A phenylalanine flanked by charged side chains sits on one helix of our target, methionine sulfoxide reductase A from Photobacterium. An antibody Fv is modelled against this patch and the helix beside it. The effects on binding described here are plausible, but structures and outcomes alike are computed, not measured.

The target: MSLKIKCEHMELTDLIKAVVSDYIEKMMVIDPEFKHLHVDIIKEDTGYAVDLNMDTEVFHKVSAKAHNVNLEECIKEAFFHFEKVVEKKAAHQ

The starting Fv: VH: QVQLVQSGAEVKKPGSSVKVSCKASGGSFSRYLIGWVRQAPGQGLEWVGSVLTHSGKANYARKFQGRVTITADKSSNIAYMELTSLRFEDTAVYYCARTSLRFLIVGIPLDDDDYPVWGQGTTVTVSS VL: QSALTQPPSASGSPGQSVTISCTGTYNDIDKSVFFSWYQQHAGKVPKLMIFEVNQRPSGVPDRFSGSKSGNTASLTVSGLQAEDEADYYCSSFAFKTLLWVFGGGTKLTVL

Co-folded model of the target and the binder:
């Protein structure tokens, strides 16, 4: 599987790839459309921003953001918000 | 706040089948894992199988493969476990449990509704 | 096939601490595995006490704690109370296969 991760103002490390990949793999067990997820990680003056974006036939555009001083927590929060948006869209189906 | 209500106790003969229902109320049913766990008298907890409610994807413990079918009906918020070719050793209390997919993915409960919920159990007795 | 091994019993006096172990048979506890501890009083449904190895659900007292070292997880109950007398099960959930495995259970007796 090809990961779609972009980092700004920081290096995309193997550790970041592994963490993000683990979350995407879990989500793909639930719904294969998550293979289309795009992950943007931005180093800010005091912490990080993580943006998640997906555009699929089933859910259309889904996006979520998080900001945190801790990168791992930022990634967790972003994925939590993203799944919450997907859950809300699925309930309207 | 969410409750899982299971169907009533069943007494069955060897070789027959049982279908236990598990109805979720007070919340969405569309993106959850429903697990079925049994407990024979005086014994521990034993996983039977699980189903993802949105897709119907299921998997079963090896010892039940070929005898169990687990399904979910999103329109009625009911999950079912059917066990066929019943044996005396299938005598047990059968529980359903519901866990949000957010909880399983993230591993952090951000509100009280993310925690697993268990049904009250359904006693299935296999006797001749 | 995963298996989780627990001691069949444990005991302690009120106010003491007891640790219950849970050892996996797999070489690798997959990072995707959701690891939990459940408490079950006689005649009651199981209650989640610890998730993700060491996290407590809302409403679970902080005298319940979890840890992991290698392929062994531990549940520690400090300041034992009579109400802690119950069966305790460790559990792992393999997300990729939907496998949900339970240990054999430990009967905790408060002396």
């Amino acid at each position: 599987m090809s990961l779609k991760i972009k980092c700004e103002h920081m290096e995309l490390t193997d550790l970041i790839k592994a963490v993000v990949s683990d979350y995407i793999e879990k989500m793909m067990v639930i719904d294969p459309e998550f293979k289309h997820l795009h992950v943007d990680i931005i180093k800010e003056d005091t912490g990080y921003a993580v943006d998640l974006n997906m555009d699929t036939e089933v859910f259309h555009k889904v996006s979520a953001k998080a900001h945190n001083v801790n990168l791992e927590e930022c990634i967790k929060e972003a994925f939590f918000h993203f799944e919450k948006v997907v859950e809300k869209k699925a309930a309207h189906q | 706040q969410v409750q899982l209500v299971q169907s009533g106790a069943e007494v069955k003969k060897p070789g027959s089948s049982v279908k236990v229902s598990c109805k979720a109320s007070g919340g969405s049913f569309s993106r959850y894992l429903i697990g079925w766990v049994r407990q024979a008298p005086g014994q521990g907890l034993e996983w039977v199988g699980s189903v993802l409610t949105h897709s119907g994807k299921a998997n079963y413990a090896r010892k039940f493969q070929g005898r169990v079918t687990i399904t979910a009906d999103k329109s009625s918020n009911i999950a079912y476990m059917e066990l066929t070719s019943l044996r005396f050793e299938d005598t047990a209390v059968y529980y359903c449990a519901r866990t949000s997919l957010r909880f399983l993915i993230v591993g952090i409960p951000l509100d009280d509704d993310d925690y697993p919920v268990w049904g009250q159990g359904t006693t299935v007795t296999v006797s001749s | 096939q995963s298996a989780l091994t627990q001691p069949p019993s444990a005991s302690g006096s009120p106010g003491q601490s007891v640790t219950i172990s849970c050892t996996g048979t797999y070489n690798d506890i997959d990072k995707s595995v959701f690891f939990s501890w459940y408490q079950q009083h006689a005649g009651k449904v199981p209650k989640l006490m610890i998730f993700e190895v060491n996290q407590r659900p809302s409403g679970v007292p902080d005298r319940f704690s979890g840890s992991k070292s290698g392929n062994t997880a531990s549940l520690t109950v400090s300041g034992l109370q009579a109400e802690d007398e119950a069966d305790y099960y460790c559990s792992s959930f393999a997300f990729k296969t939907l496998l949900w495995v339970f240990g054999g259970g430990t009967k905790l007796t408060v002396l």

That phenylalanine is F80. Antibody residues are marked VH or VL and numbered sequentially along each chain; unmarked residues are the target's. Each design is built from and compared with the current lead, initially the starting Fv.

What happens with VH R to S at position 31, I to Q at 105 and D to N at 114, plus VL F to Q at 95? VH R31 pairs with E83, VH D114 grazes F80, and the other two contact K26 and I30.

Prediction: The calculation strongly disfavors this design and finds no reliable placement. Losing charge pairing and nonpolar surface together may explain it.

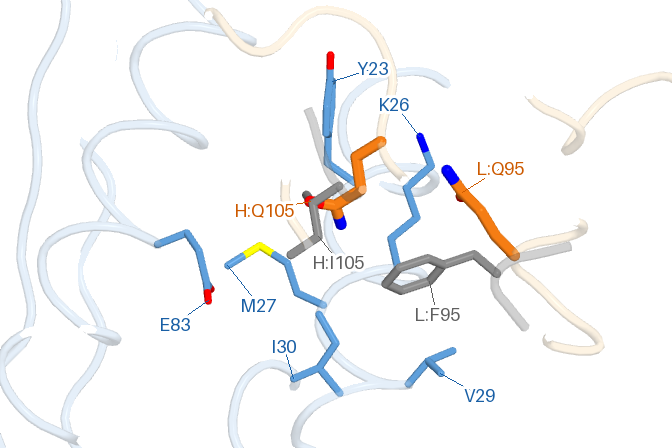
VH I to Q at 105 and VL F to Q at 95, overlaid on the earlier pose near K26 and I30, with old side chains gray, new ones orange and target residues blue. Throughout, dashed lines are the polar contacts of just the one model drawn; a bond that most other predictions lack is treated as absent in the text.

How about VH S to H at position 30, L to H at 52 and I to Y at 105, with VL F to L at 95? The first two skim A90 and I30 respectively, while the others lie against K26 and I30.

Prediction: Strongly disfavored, with no dependable pose. The new rings may crowd I30, though no single mutation can be blamed.

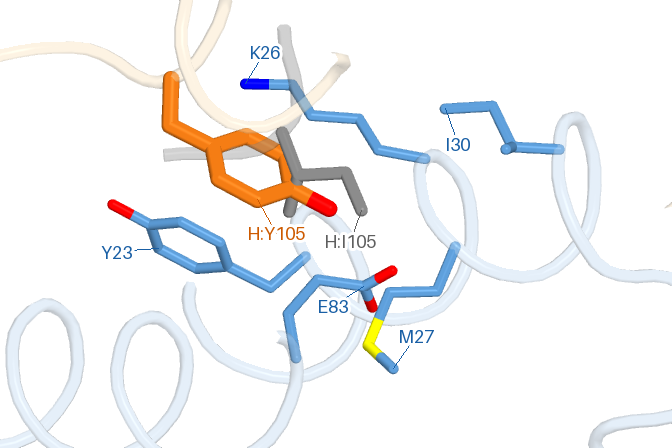
VH I to Y at 105, beside K26, M27 and I30.

What if VH takes R to I at position 31, R to G at 102, I to E at 108 and D to M at 114? The arginines form salt bridges with E83 and E87, VH I108 meets K76, and VH D114 brushes F80.

Prediction: This too is strongly disfavored, and its placement is uncertain. Removing both arginines probably leaves the target's glutamates without partners.

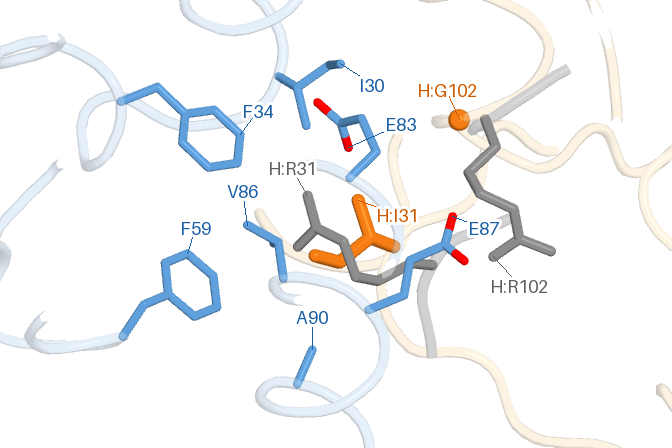
VH R to I at 31 and R to G at 102, with E83 and E87.

What comes of VH V to F at position 106 and I to M at 108? The valine touches K76, F79 and F80, and the isoleucine touches K76.

Prediction: The pair is favored by the calculation and becomes the current lead. VH F106 extends to Y23, M27 and E83 and makes a backbone hydrogen bond to K76, while VH M108 adds F80. VH R102 gains a salt bridge to E83, though VH R31 and VH I105 shed some contacts. The ring probably fills space between the helices, but the two mutations' contributions cannot be separated here.

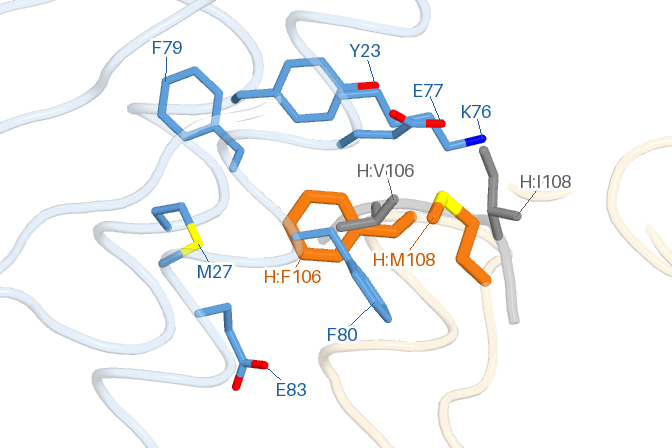
VH V to F at 106 and I to M at 108, among Y23, M27, K76, F79 and F80.

How does the lead respond to VH H to D at position 54, R to Y at 102 and F to E at 106, plus VL F to W at 95? In that order, the old residues hydrogen-bond to I30's backbone, pair with E83 and E87, nestle among Y23, F79 and F80, and touch K26.

Prediction: The calculation strongly disfavors the set, leaving no trustworthy pose. Pushing a carboxylate among aromatic rings is one likely cost.

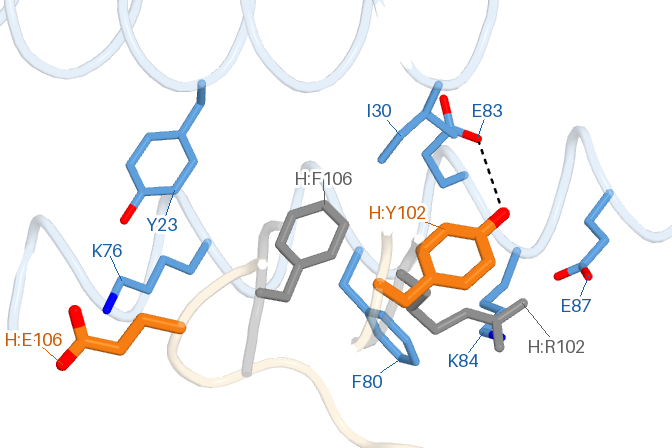
VH F to E at 106 and R to Y at 102, near Y23, F80 and E87.

What about VH L to E at position 101 alone? The leucine rests against I30.

Prediction: It is favored and carried forward. VH E101 still touches I30, and VL F95 regains contact there, while VH R102 loses its bridge to E83. With no new salt bridge from the glutamate, the contacts do not clearly explain the gain.

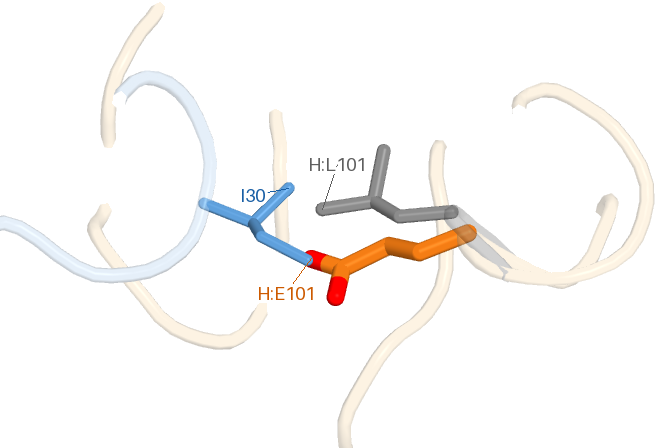
VH L to E at 101, next to I30.

What follows from VH R to N at position 31, K to V at 57, R to Y at 102 and L to Y at 110? Between them the arginines pair with D31, E83 and E87; the lysine skims V29, and the leucine meets F80 and K84.

Prediction: Strongly disfavored, with no settled placement. Stripping positive charge from opposite an acidic patch is a plausible cause.

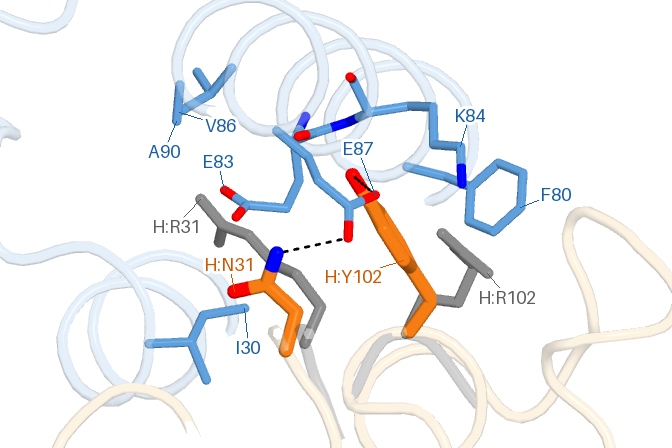
VH R to Y at 102 and R to N at 31, with F80, E83 and E87.

And VL F to P at position 95 with L to E at 98? The phenylalanine covers K26, V29 and I30, whereas the leucine makes no lasting target contact.

Prediction: The calculation strongly disfavors the pair and cannot place it reliably. Proline restricts the backbone and might distort CDR-L3, though the added charge could also matter.

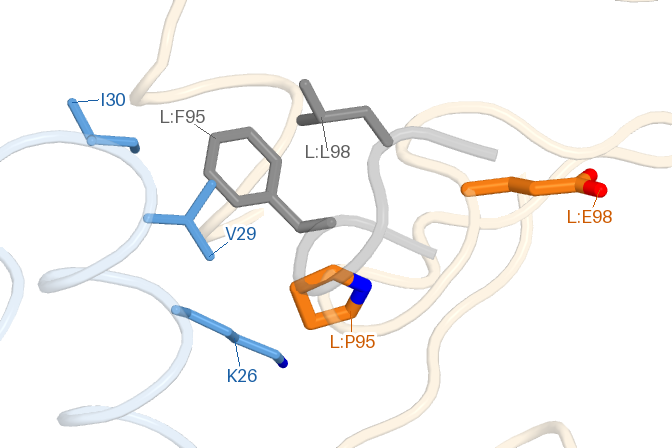
VL F to P at 95 and L to E at 98, with K26, V29 and I30.

What does VH L to E at position 110 do? The leucine lies against F80 and K84.

Prediction: Favored by the calculation, this becomes the current lead. VH E110 keeps both contacts and adds a salt bridge to K84, while VH R102 settles against E83 and K84, and VL K96 against K26. Glutamate likely suits this spot because its methylene groups can meet the ring while its tip pairs with lysine.

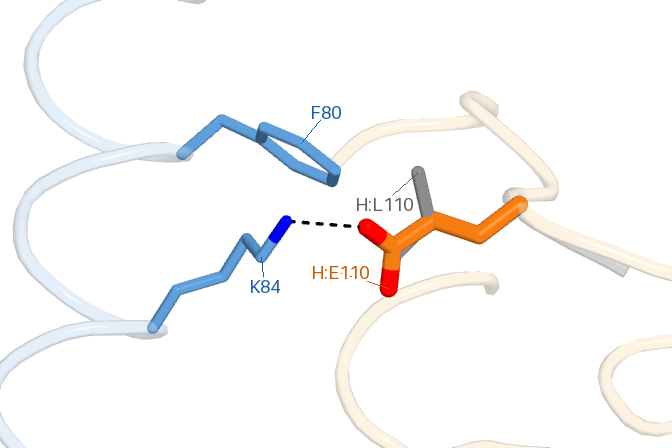
VH L to E at 110, beside F80 and K84.

How does VH R to Y at position 102 fare by itself? The arginine lies along F80, E83 and K84 and forms a salt bridge with E87.

Prediction: It is strongly disfavored. Tyrosine gives up F80 and offers E87 a hydrogen bond in place of the salt bridge, and VL K96 loses its bridge to D22. The site seems to want arginine's charge and flexible reach.

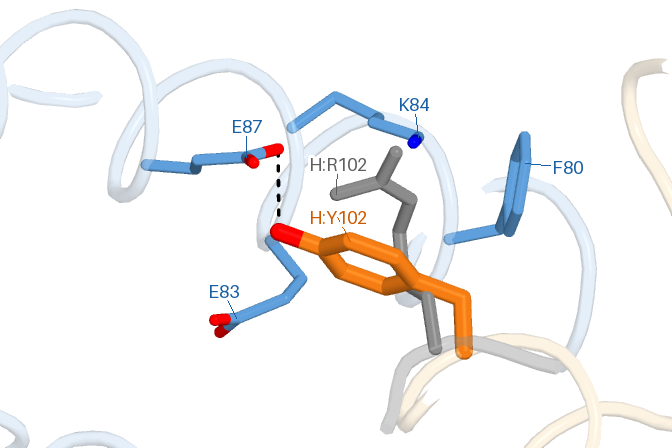
VH R to Y at 102, among F80, E83, K84 and E87.

What of VH I to L at position 105 with E to I at 110? The isoleucine touches K26 and I30, and the glutamate touches F80 and pairs with K84.

Prediction: The calculation disfavors this design. VH L105 loses I30, and VH I110 keeps its neighbours but cannot form the salt bridge. Either loss could account for the result.

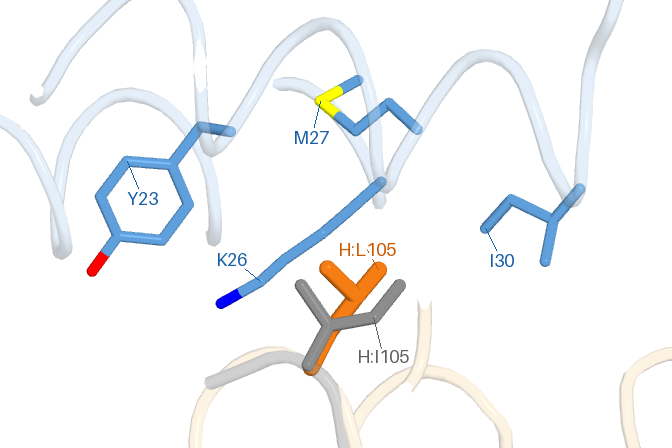
VH I to L at 105, near K26 and I30.

Where do VH H to Y at position 54 and S to F at 55 take us? The histidine now hydrogen-bonds to D31, and the serine brushes V29 and I30.

Prediction: The pair is strongly disfavored. Tyrosine meets A90 without the hydrogen bond, and phenylalanine lies on D31, P32 and E33. Elsewhere, contacts with F80, I30 and D22 drop away, suggesting that the larger rings shift the antibody.

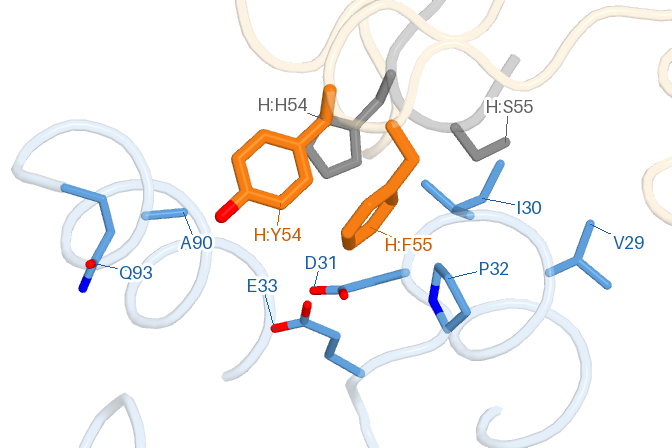
VH S to F at 55 and H to Y at 54, with D31, P32, E33 and A90.

What happens with VH F to M at position 106? In the current lead, the ring contacts Y23, F79, F80 and E83.

Prediction: The calculation strongly disfavors it. Methionine keeps the aromatic neighbours and trades E83 for K76, while VH E110 loses F80. A flexible chain probably fills this space less well than a flat ring.

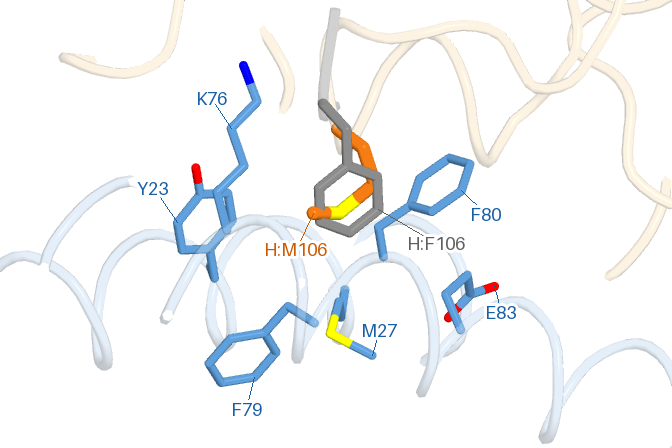
VH F to M at 106, among Y23, K76, F79 and F80.

How about VH S to N at position 55, I to K at 105 and E to M at 110, plus VL K to I at 96? VH S55 grazes V29 and I30, VH I105 touches K26 and I30, VH E110 pairs with K84, and VL K96 with D22 and E25.

Prediction: Strongly disfavored, and no credible pose emerges. Likely costs include the lost salt bridges and a new positive charge beside K26.

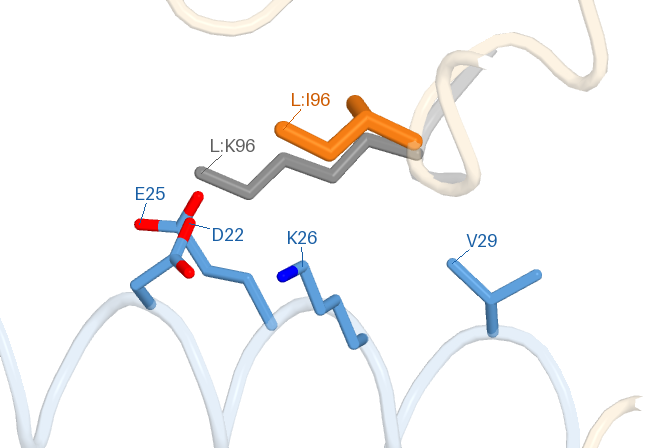
VL K to I at 96, overlaid on the earlier pose near D22, E25 and K26.

What about VH F to W at position 106? The phenylalanine sits against Y23, F79, F80 and E83.

Prediction: Tryptophan is strongly disfavored by the calculation. It reaches M27 and makes a backbone hydrogen bond to K76, but both it and VH R102 lose E83, and VH H54 loses its bond to D31. The bigger ring may nudge the surrounding interface out of register.

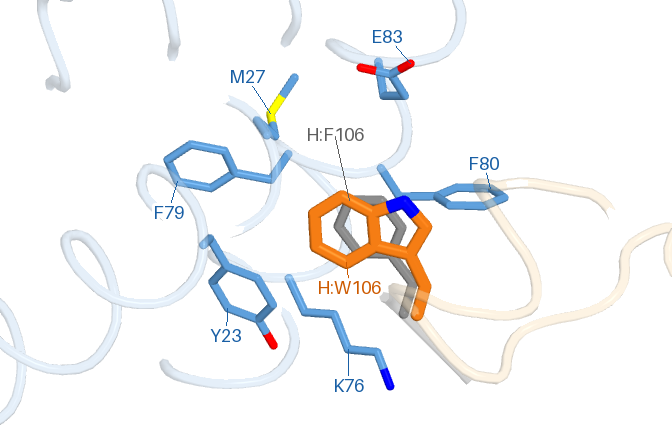
VH F to W at 106, among Y23, M27, F79 and F80.

What comes of VH S to T at position 28, L to I at 52 and S to K at 55, with VL F to I at 95? VH S28 has no persistent contact, VH L52 and VH S55 skim V29 and I30, and VL F95 covers K26, V29 and I30.

Prediction: The calculation favors the set, making it the current lead. VH K55 and VH H54 now rest on I30, though the histidine's bond to D31 goes. VL I95 keeps K26 and V29, and VL K31 gains a backbone hydrogen bond to K26 and a salt bridge to E72. VH T28 and VH I52 make little or no contact. The added contacts may explain the gain, but no mutation is isolated.

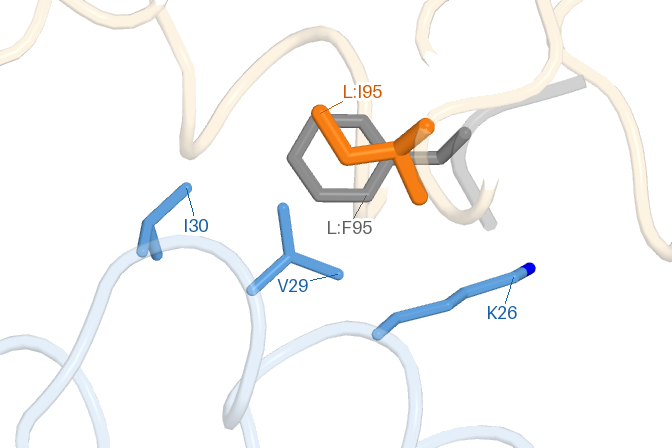
VL F to I at 95, beside K26, V29 and I30.

This design is the best overall, strongly favored over the start and with a confidently predicted interface. It carries VH T28, I52, K55, E101, F106, M108 and E110, plus VL I95.

Its sequence: VH: QVQLVQSGAEVKKPGSSVKVSCKASGGTFSRYLIGWVRQAPGQGLEWVGSVITHKGKANYARKFQGRVTITADKSSNIAYMELTSLRFEDTAVYYCARTSERFLIFGMPEDDDDYPVWGQGTTVTVSS VL: QSALTQPPSASGSPGQSVTISCTGTYNDIDKSVFFSWYQQHAGKVPKLMIFEVNQRPSGVPDRFSGSKSGNTASLTVSGLQAEDEADYYCSSFAIKTLLWVFGGGTKLTVL

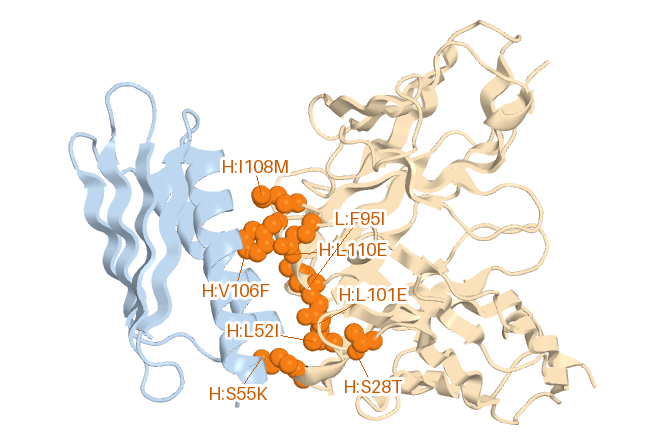
The final complex, with the target pale blue, the antibody pale orange and side chains that differ from the start as orange spheres.

For this target, the predictions favor a nonpolar centre ringed by matched charges, supplied mostly by CDR-H3. At VH 106 they prefer phenylalanine against Y23, M27, F79 and F80, with VH M108 alongside. VH I105 and VL I95 cover the stretch from K26 to I30, and VH H54 hydrogen-bonds to I30's backbone. Single mutations support arginine at VH 102 facing E87, glutamate at VH 110 facing K84 and, for unclear reasons, glutamate at VH 101. Positive side chains at VH 31 and VL 96 meet further acidic residues, though these were changed only in combinations.

The predictions argue against methionine or tryptophan at VH 106 and tyrosine at VH 102. On evidence from grouped mutations, they also discourage polar or charged side chains at VH 105 and 106, bulky rings at both VH 54 and 55, and trading salt bridges for nonpolar contact.